# Reading side-chain changes in a nanobody against an N-acetyltransferase

The target is an N-acetyltransferase from *Ureibacillus thermophilus*.

Target sequence: MFLGCMTMNKEVIVKINRLMLESMTDDEIRTLIMNASDLELKNAYSEMLDSCMNDVVNRVWYSPWKVVLGSSKEQIGSIGFKGTPINRSVKIGYNIDSPYEGNGYATEDGKGLIEWAFAQQDVLFIEAETAADNAASMRILEKLEFKPNGTREEGLRFIKEKIK

Starting nanobody, numbered sequentially: QVQLQESGGGLVQAGGSLRLSCAVSGSLDSIYIMDWYRQAPGKQRELVASLTSRGRANYADSVKGRFTITRDNAKNTVYLQMNSLKPEDTAVYYCHAGDFWFPGDKNALQYWGQGTQVTVSS

Computed backbone of the complex, before any changes:
Amino acid sequence: MFLGCMTMNKEVIVKINRLMLESMTDDEIRTLIMNASDLELKNAYSEMLDSCMNDVVNRVWYSPWKVVLGSSKEQIGSIGFKGTPINRSVKIGYNIDSPYEGNGYATEDGKGLIEWAFAQQDVLFIEAETAADNAASMRILEKLEFKPNGTREEGLRFIKEKIK
Amino acid sequence: QVQLQESGGGLVQAGGSLRLSCAVSGSLDSIYIMDWYRQAPGKQRELVASLTSRGRANYADSVKGRFTITRDNAKNTVYLQMNSLKPEDTAVYYCHAGDFWFPGDKNALQYWGQGTQVTVSS
């Protein structure tokens, strides 16, 4: 019996004002692995790819996401999750590359990813951590309406609860 | 808080073996990568071995096939088994842990141990 290729959950695209957030495909992650000169980074990307391939339903929670300018399609940063939801909570990380800092992009991409995450099944909380001396990150988390959720010696914890 | 404490360093003859331990205290909930670095006198610090939370290991070419990184989650301990040691493996070895690692994650937290001396005599 011939079965056509099943439609699999693929990259997700979140469109925001100036930005598109795009989960990476397996081939894009393979390119990151091939180009990484840092052993630690190469190892991390390899595990992300393995997780995406071994748990296709949840790949969006493992893959890196590109932050892309809608006008030029240039990647200006990255954003993503630190694994699948645990106790209805996910953790986020993000970055805007140095040439693009100071334009509100980190707040904008954070807002888009948060809205997308809260729309998913079984996500009630979003968490973030940042270094205590990282004023820029704390300011972004404040603009995104995260609340303090404790401290560790090396960093601060933040949480945002889904409204509804 | 996360604290890293290395042990197991010492003096060993070339061709010998040592096992380094890195005891981790505190919560590992956000620890994604555990690594061993080393720094020889007059040299830059270099990554030797890297282990992800799901067990993927990777090694510097200079130690591949001789060193093995492992993790015992029940004991909150990371090990570096070093076999067929050479004089050029002489260095201070540091345990390192990272929260999350992708390009430029500005929220990532990092933790370093104090180091343990390994000396390989000819």
């Amino acid at each position: 019996m011939f079965l056509g290729c099943m439609t699999m959950n693929k990259e997700v695209i979140v469109k925001i004002n100036r930005l598109m957030l795009e989960s990476m495909t397996d081939d894009e992650i393979r390119t990151l692995i091939m180009n990484a000169s840092d052993l630690e980074l190469k190892n991390a990307y390899s595990e992300m790819l393995d997780s995406c391939m071994n748990d296709v339903v949840n790949r969006v929670w493992y893959s890196p996401w590109k932050v892309v300018l809608g006008s030029s399609k240039e990647q200006i940063g990255s954003i993503g999750f630190k694994g699948t939801p645990i106790n209805r909570s996910v953790k986020i990380g993000y970055n805007i590359d140095s040439p693009y800092e100071g334009n509100g992009y980190a707040t904008e991409d954070g807002k888009g990813l948060i809205e997308w995450a809260f729309a998913q099944q079984d996500v009630l909380f979003i968490e973030a951590e940042t270094a205590a001396d990282n004023a820029a990150s704390m300011r972004i988390l404040e603009k995104l309406e995260f609340k303090p959720n404790g401290t560790r010696e090396e960093g601060l914890r933040f949480i945002k609860e889904k409204i509804k | 808080q996360v604290q890293l404490q290395e042990s197991g360093g010492g003096l060993v003859q070339a061709g010998g073996s040592l096992r380094l331990s890195c005891a981790v205290s505190g919560s590992l909930d956000s620890i994604y990568i555990m690594d061993w670095y080393r720094q020889a006198p007059g040299k830059q610090r270099e990554l030797v071995a890297s282990l992800t939370s799901r067990g993927r290991a990777n090694y510097a070419d200079s130690v591949k096939g001789r060193f093995t990184i492992t993790r015992d989650n029940a004991k909150n301990t990371v090990y570096l088994q070093m076999n067929s040691l050479k004089p050029e493996d002489t260095a201070v070895y540091y345990c390192h842990a990272g929260d999350f690692w992708f390009p430029g994650d500005k929220n990532a937290l990092q933790y370093w141990g104090q180091g343990t001396q390994v000396t390989v005599s000819s």

All structures and binding outcomes here are computed predictions, unconfirmed by measurement.

## Y32→N + T52→K + N58→W

Which way does predicted affinity move with the binder changes Y32→N + T52→K + N58→W?

Sharply downward, so the start remains the working design. T52 packs against target N43 and hydrogen-bonds to target E47, a fit that lysine may be too long to keep. The mutant has no reliable pose, leaving the cause uncertain.

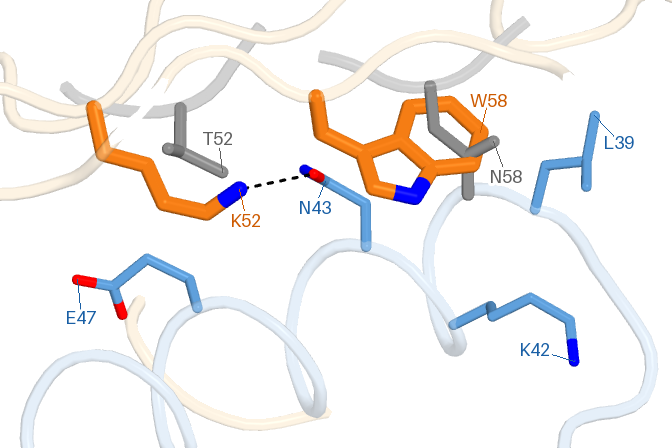
T52→K + N58→W near target L39, N43 and E47, with old side chains gray, new ones orange and target residues blue. Only one of the repeated predictions is pictured each time, with dashes for its possible hydrogen bonds; some don't hold up in repeat predictions, and the text doesn't count them.

## Y111→F

Assume Y111→F is introduced. Is binding predicted to drop?

No, it stays about level, and Y111 is kept. Removing the hydroxyl costs a hydrogen bond to target R152, which apparently contributes little.

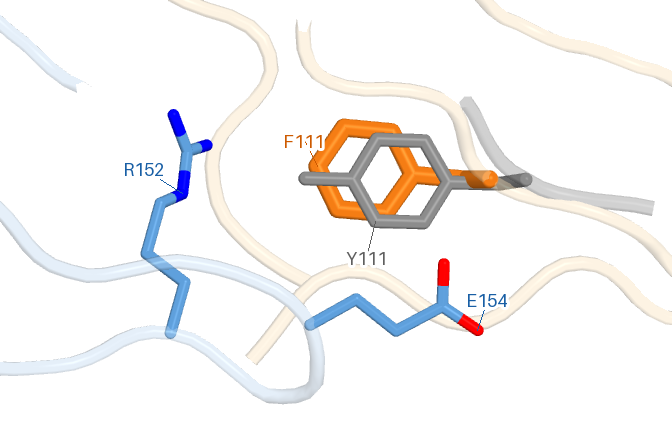
Y111→F beside target R152 and E154.

## Y32→L + S53→Q + N107→Q

I'm considering ordering Y32→L + S53→Q + N107→Q. Is it expected to bind better or worse?

About the same, so it is set aside. Positions 32 and 53 hardly engage the target. Position 107 trades a hydrogen bond to target S137 for one to the target's Y94 backbone, plausibly an even exchange.

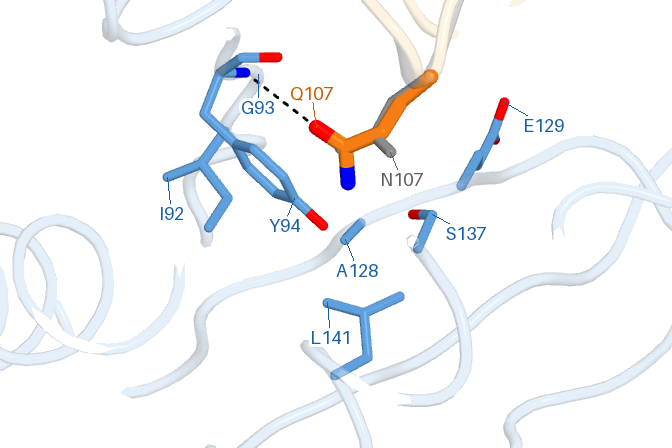
N107→Q among target Y94, E129 and S137.

## Y32→F + K106→D

Where does computed affinity go with Y32→F + K106→D?

Downward, and neither change is kept. K106 forms a salt bridge with target E101, which aspartate might repel instead, although the mutant cannot be placed with confidence.

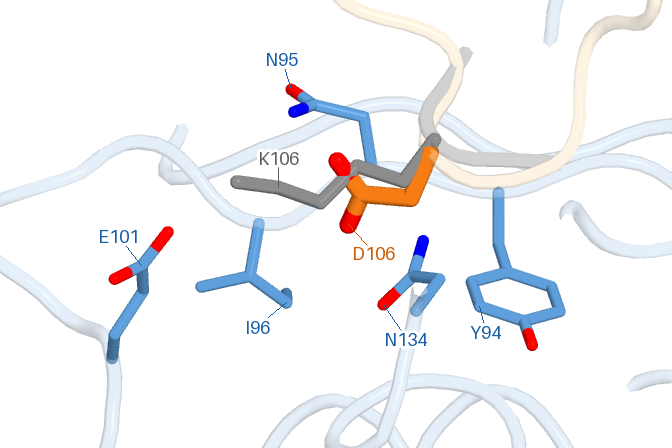
K106→D near target E101 and N134.

## Y32→D + A57→T

Suppose Y32→D + A57→T is made. Does predicted binding fall?

No, it rises, and this becomes the working design. D32 grazes target K82, suggesting a favorable charge attraction, while T57 only brushes target N43. Binder N58 also gains a hydrogen bond to the target's L39 backbone. Neither change can be credited alone.

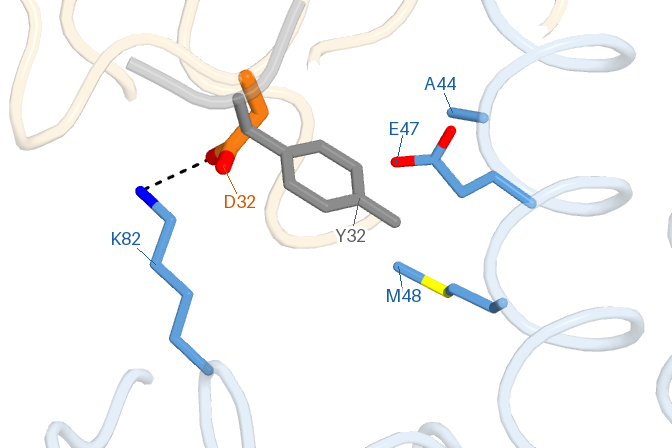
Y32→D near target E47 and K82.

## D32→S + D35→N + L51→F

Is D32→S + D35→N + L51→F predicted to bind better or worse than the working design?

Worse, so it is dropped. Neutralizing D35 beside target E40 looks helpful, but none of the new residues holds a steady contact. Binder S50 and T52 also lose interactions with target N43, which may outweigh any relief of repulsion.

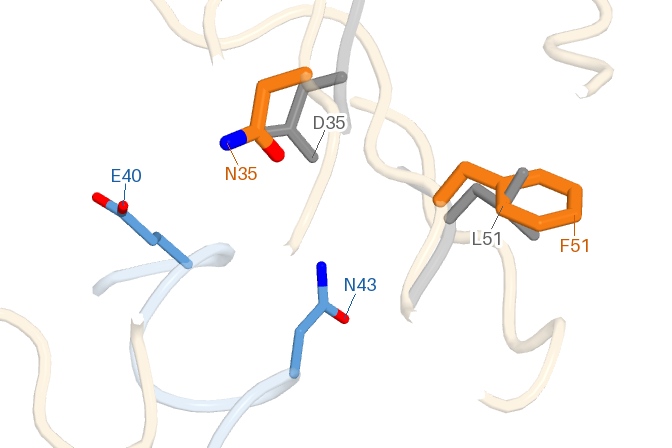
D35→N + L51→F beside target E40 and N43.

## R56→H + N58→L + K106→R

In which direction does R56→H + N58→L + K106→R move modelled affinity?

Upward, and all three join the working design. H56 replaces a salt bridge to target D50 with hydrogen bonds to target N43 and D50. L58 gives up a hydrogen bond but lies against target L39, K42 and N43, where leucine can cover nonpolar surface. R106 forms a salt bridge with target E40. Any of these may drive the gain.

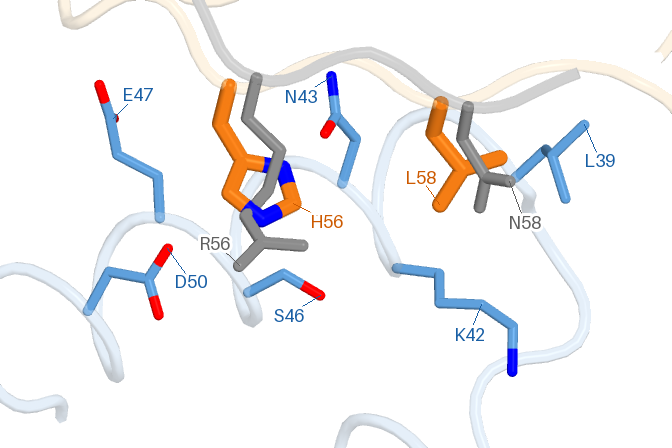
R56→H + N58→L along target L39, K42, N43 and D50.

## D29→E + Y59→L

With D29→E + Y59→L in place, is binding expected to weaken?

No, it holds roughly steady, and the working design stands. Before and after, position 29 has no lasting contact and position 59 merely skims target L39.

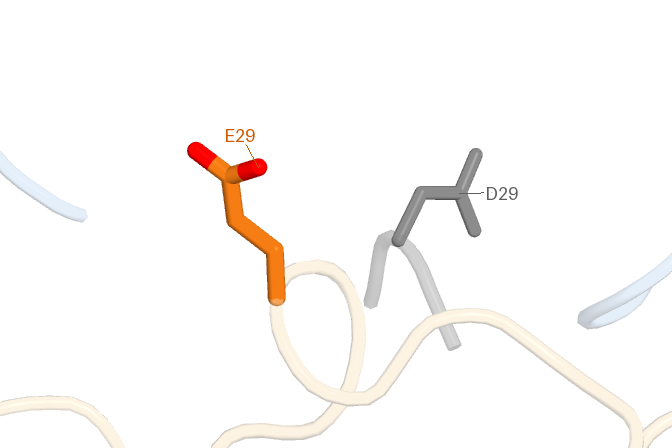
D29→E, with the old binder laid onto the new pose and no target residue close enough to draw.

## S30→N + T52→K + R106→K

If I order S30→N + T52→K + R106→K, should I expect stronger or weaker binding?

The prediction is far weaker, and the mutant is discarded. The replaced residues hydrogen-bond to target E129 and E47 and form a salt bridge with target E40, respectively. Again a mutant carrying K52 has no dependable pose, which casts suspicion on that change without isolating it.

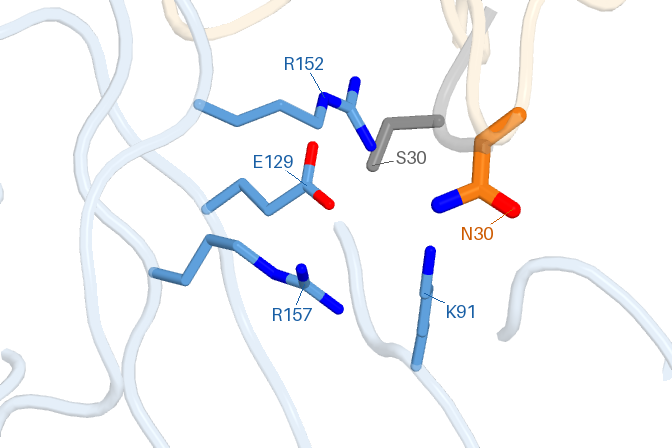
S30→N near target E129 and R152.

## I33→M + R106→K

How does predicted affinity respond to I33→M + R106→K?

It falls, so I33 and R106 stay. M33 adds contact with target N43, while K106 pairs with target E101 instead of E40. Losing the positive partner for target E40 is a plausible cause.

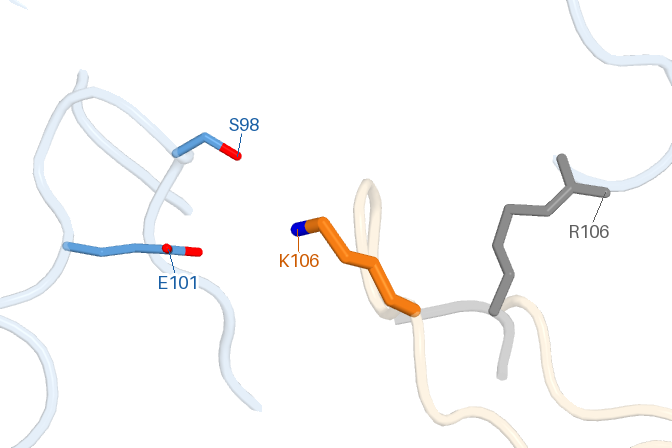
R106→K near target S98 and E101, with the old binder laid onto the new pose.

## L51→I + L58→Y + N107→I

Assume L51→I + L58→Y + N107→I is introduced. Is binding predicted to drop?

Yes, steeply, and none is kept. I51 stays marginal and I107 gains packing against target E129 and T130, but Y58 lacks leucine's contact with target K42. Binder S50 also loses packing and a backbone hydrogen bond with target N43, suggesting a poorer fit along that helix.

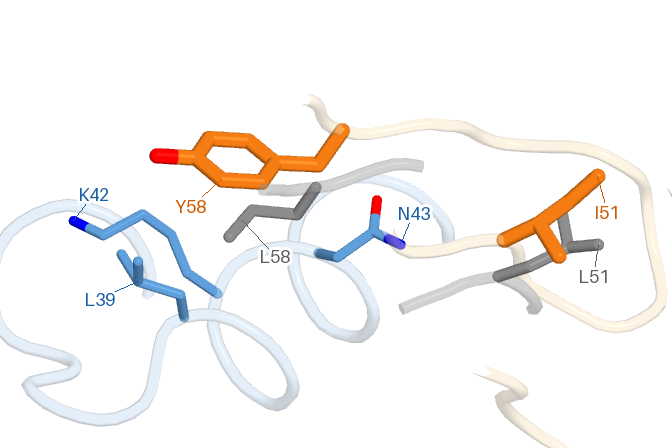
L58→Y + L51→I beside target L39, K42 and N43.

## S50→T + D99→S + F102→Y

Would S50→T + D99→S + F102→Y be expected to bind better or worse?

Far worse, leaving the working design unchanged. S50 hydrogen-bonds to target N43, D99 pairs with target K82, and F102 rests on the target's strands at S78, I79, G93 and Y94. With no trustworthy pose for the mutant, the damage cannot be apportioned.

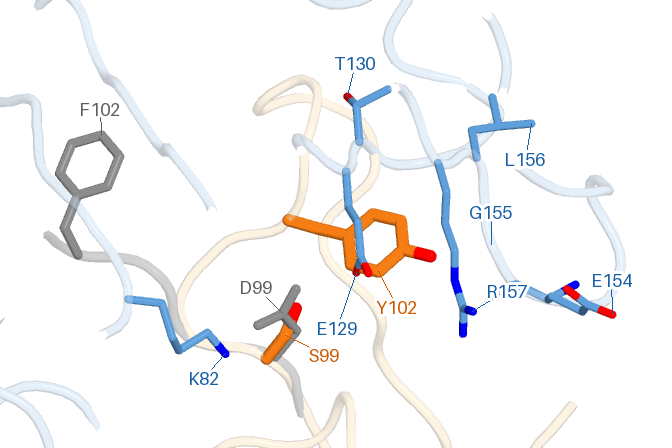
F102→Y + D99→S with target K82, E129 and T130, the mutant laid onto the earlier design's pose.

## F100→D + F102→Y

Which way does computed affinity go with F100→D + F102→Y?

Downward, so both phenylalanines remain. F100 packs against target L41 and A44, whereas D100 brings negative charge near target E40. Y102 gains hydrogen bonds to the target backbone at W65 and I79, so the aspartate seems the likelier liability.

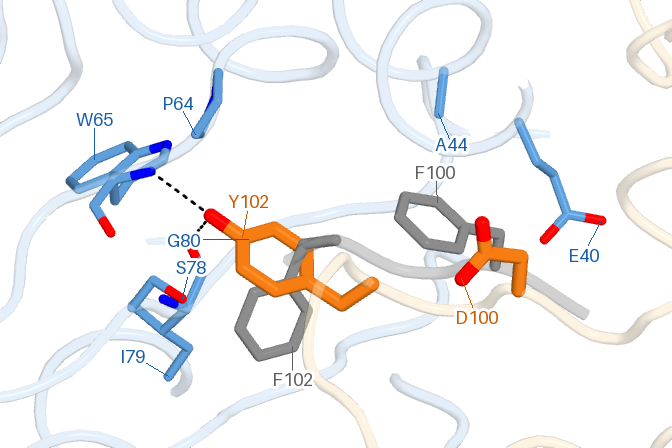
F100→D + F102→Y near target E40, A44, W65 and I79.

## G98→R

Suppose G98→R is made. Does predicted binding decline?

No, it improves, and R98 enters the working design. Glycine makes no stable contact, while arginine packs against target E40 and forms a salt bridge with it. The pose also shifts: binder D99 leaves the like-charged target E129 and pairs with target R152. Better charge matching at both sites probably explains the gain.

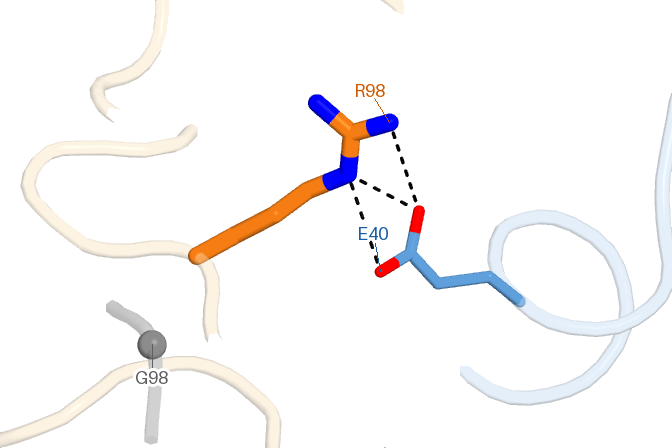
G98→R beside target E40.

## G55→N + L58→T + D99→S

I'm weighing G55→N + L58→T + D99→S. Is its modelled binding better or worse?

Much worse, so it goes no further. N55 holds no contact, T58 gains a hydrogen bond to target N43 but loses target K42, and S99 forfeits the salt bridge to target R152. Both mutants carrying S99 fare very poorly, hinting that the aspartate matters.

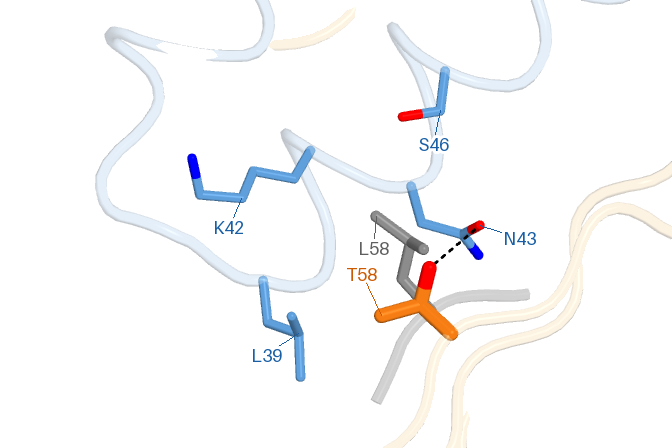
L58→T near target L39, K42 and N43.

## F102→L

Where does F102→L take predicted affinity?

Downward, and F102 is retained. Leucine still reaches target S78, I79, G93 and Y94 but loses M48 and G80, suggesting that the broad aromatic ring fills this site better.

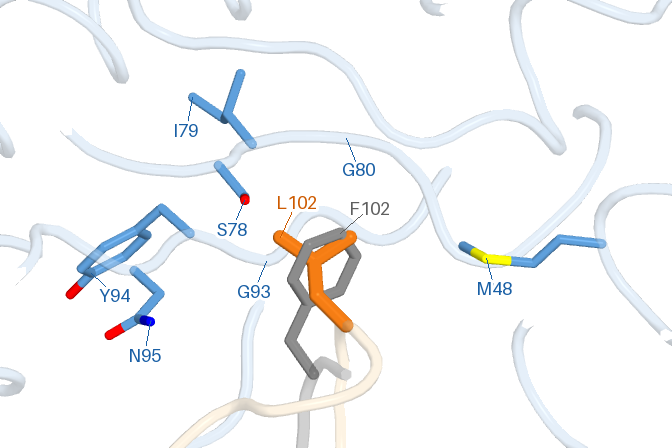
F102→L among target M48, I79, G80 and Y94.

## What the target wants from a binder

The best design is the G98→R mutant, which carries Y32→D + R56→H + A57→T + N58→L + G98→R + K106→R. It is predicted to bind far better than the start, with a confidently modelled interface.

Final sequence: QVQLQESGGGLVQAGGSLRLSCAVSGSLDSIDIMDWYRQAPGKQRELVASLTSRGHTLYADSVKGRFTITRDNAKNTVYLQMNSLKPEDTAVYYCHARDFWFPGDRNALQYWGQGTQVTVSS

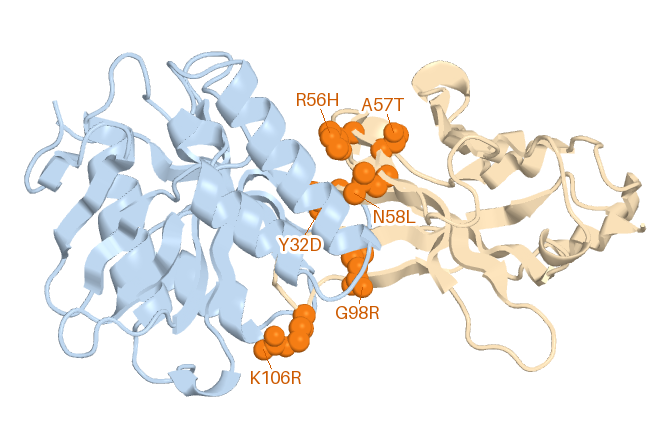
The final complex, with the target pale blue, the binder pale orange and side chains that differ from the start as orange spheres.

Along the target helix from L39 to D50, the predictions favor a CDR2 with small hydrogen-bonding residues at 50 and 52, histidine at 56 and leucine at 58. In CDR3 they favor phenylalanines at 100 and 102, lying against the target's strands.

They also favor complementary charges: binder R98 with target E40, binder D99 with target R152, and binder D32 with target K82. Binder R106 ends up hydrogen-bonded to target S98. Only the benefits of R98 over glycine and F102 over leucine are isolated by single changes; the other preferences are inferred from combinations.

The predictions argue against shrinking F102 and, less certainly, against lysine at 52, aspartate at 100 or 106, serine at 99, and changes that loosen CDR2's hold on target K42 and N43.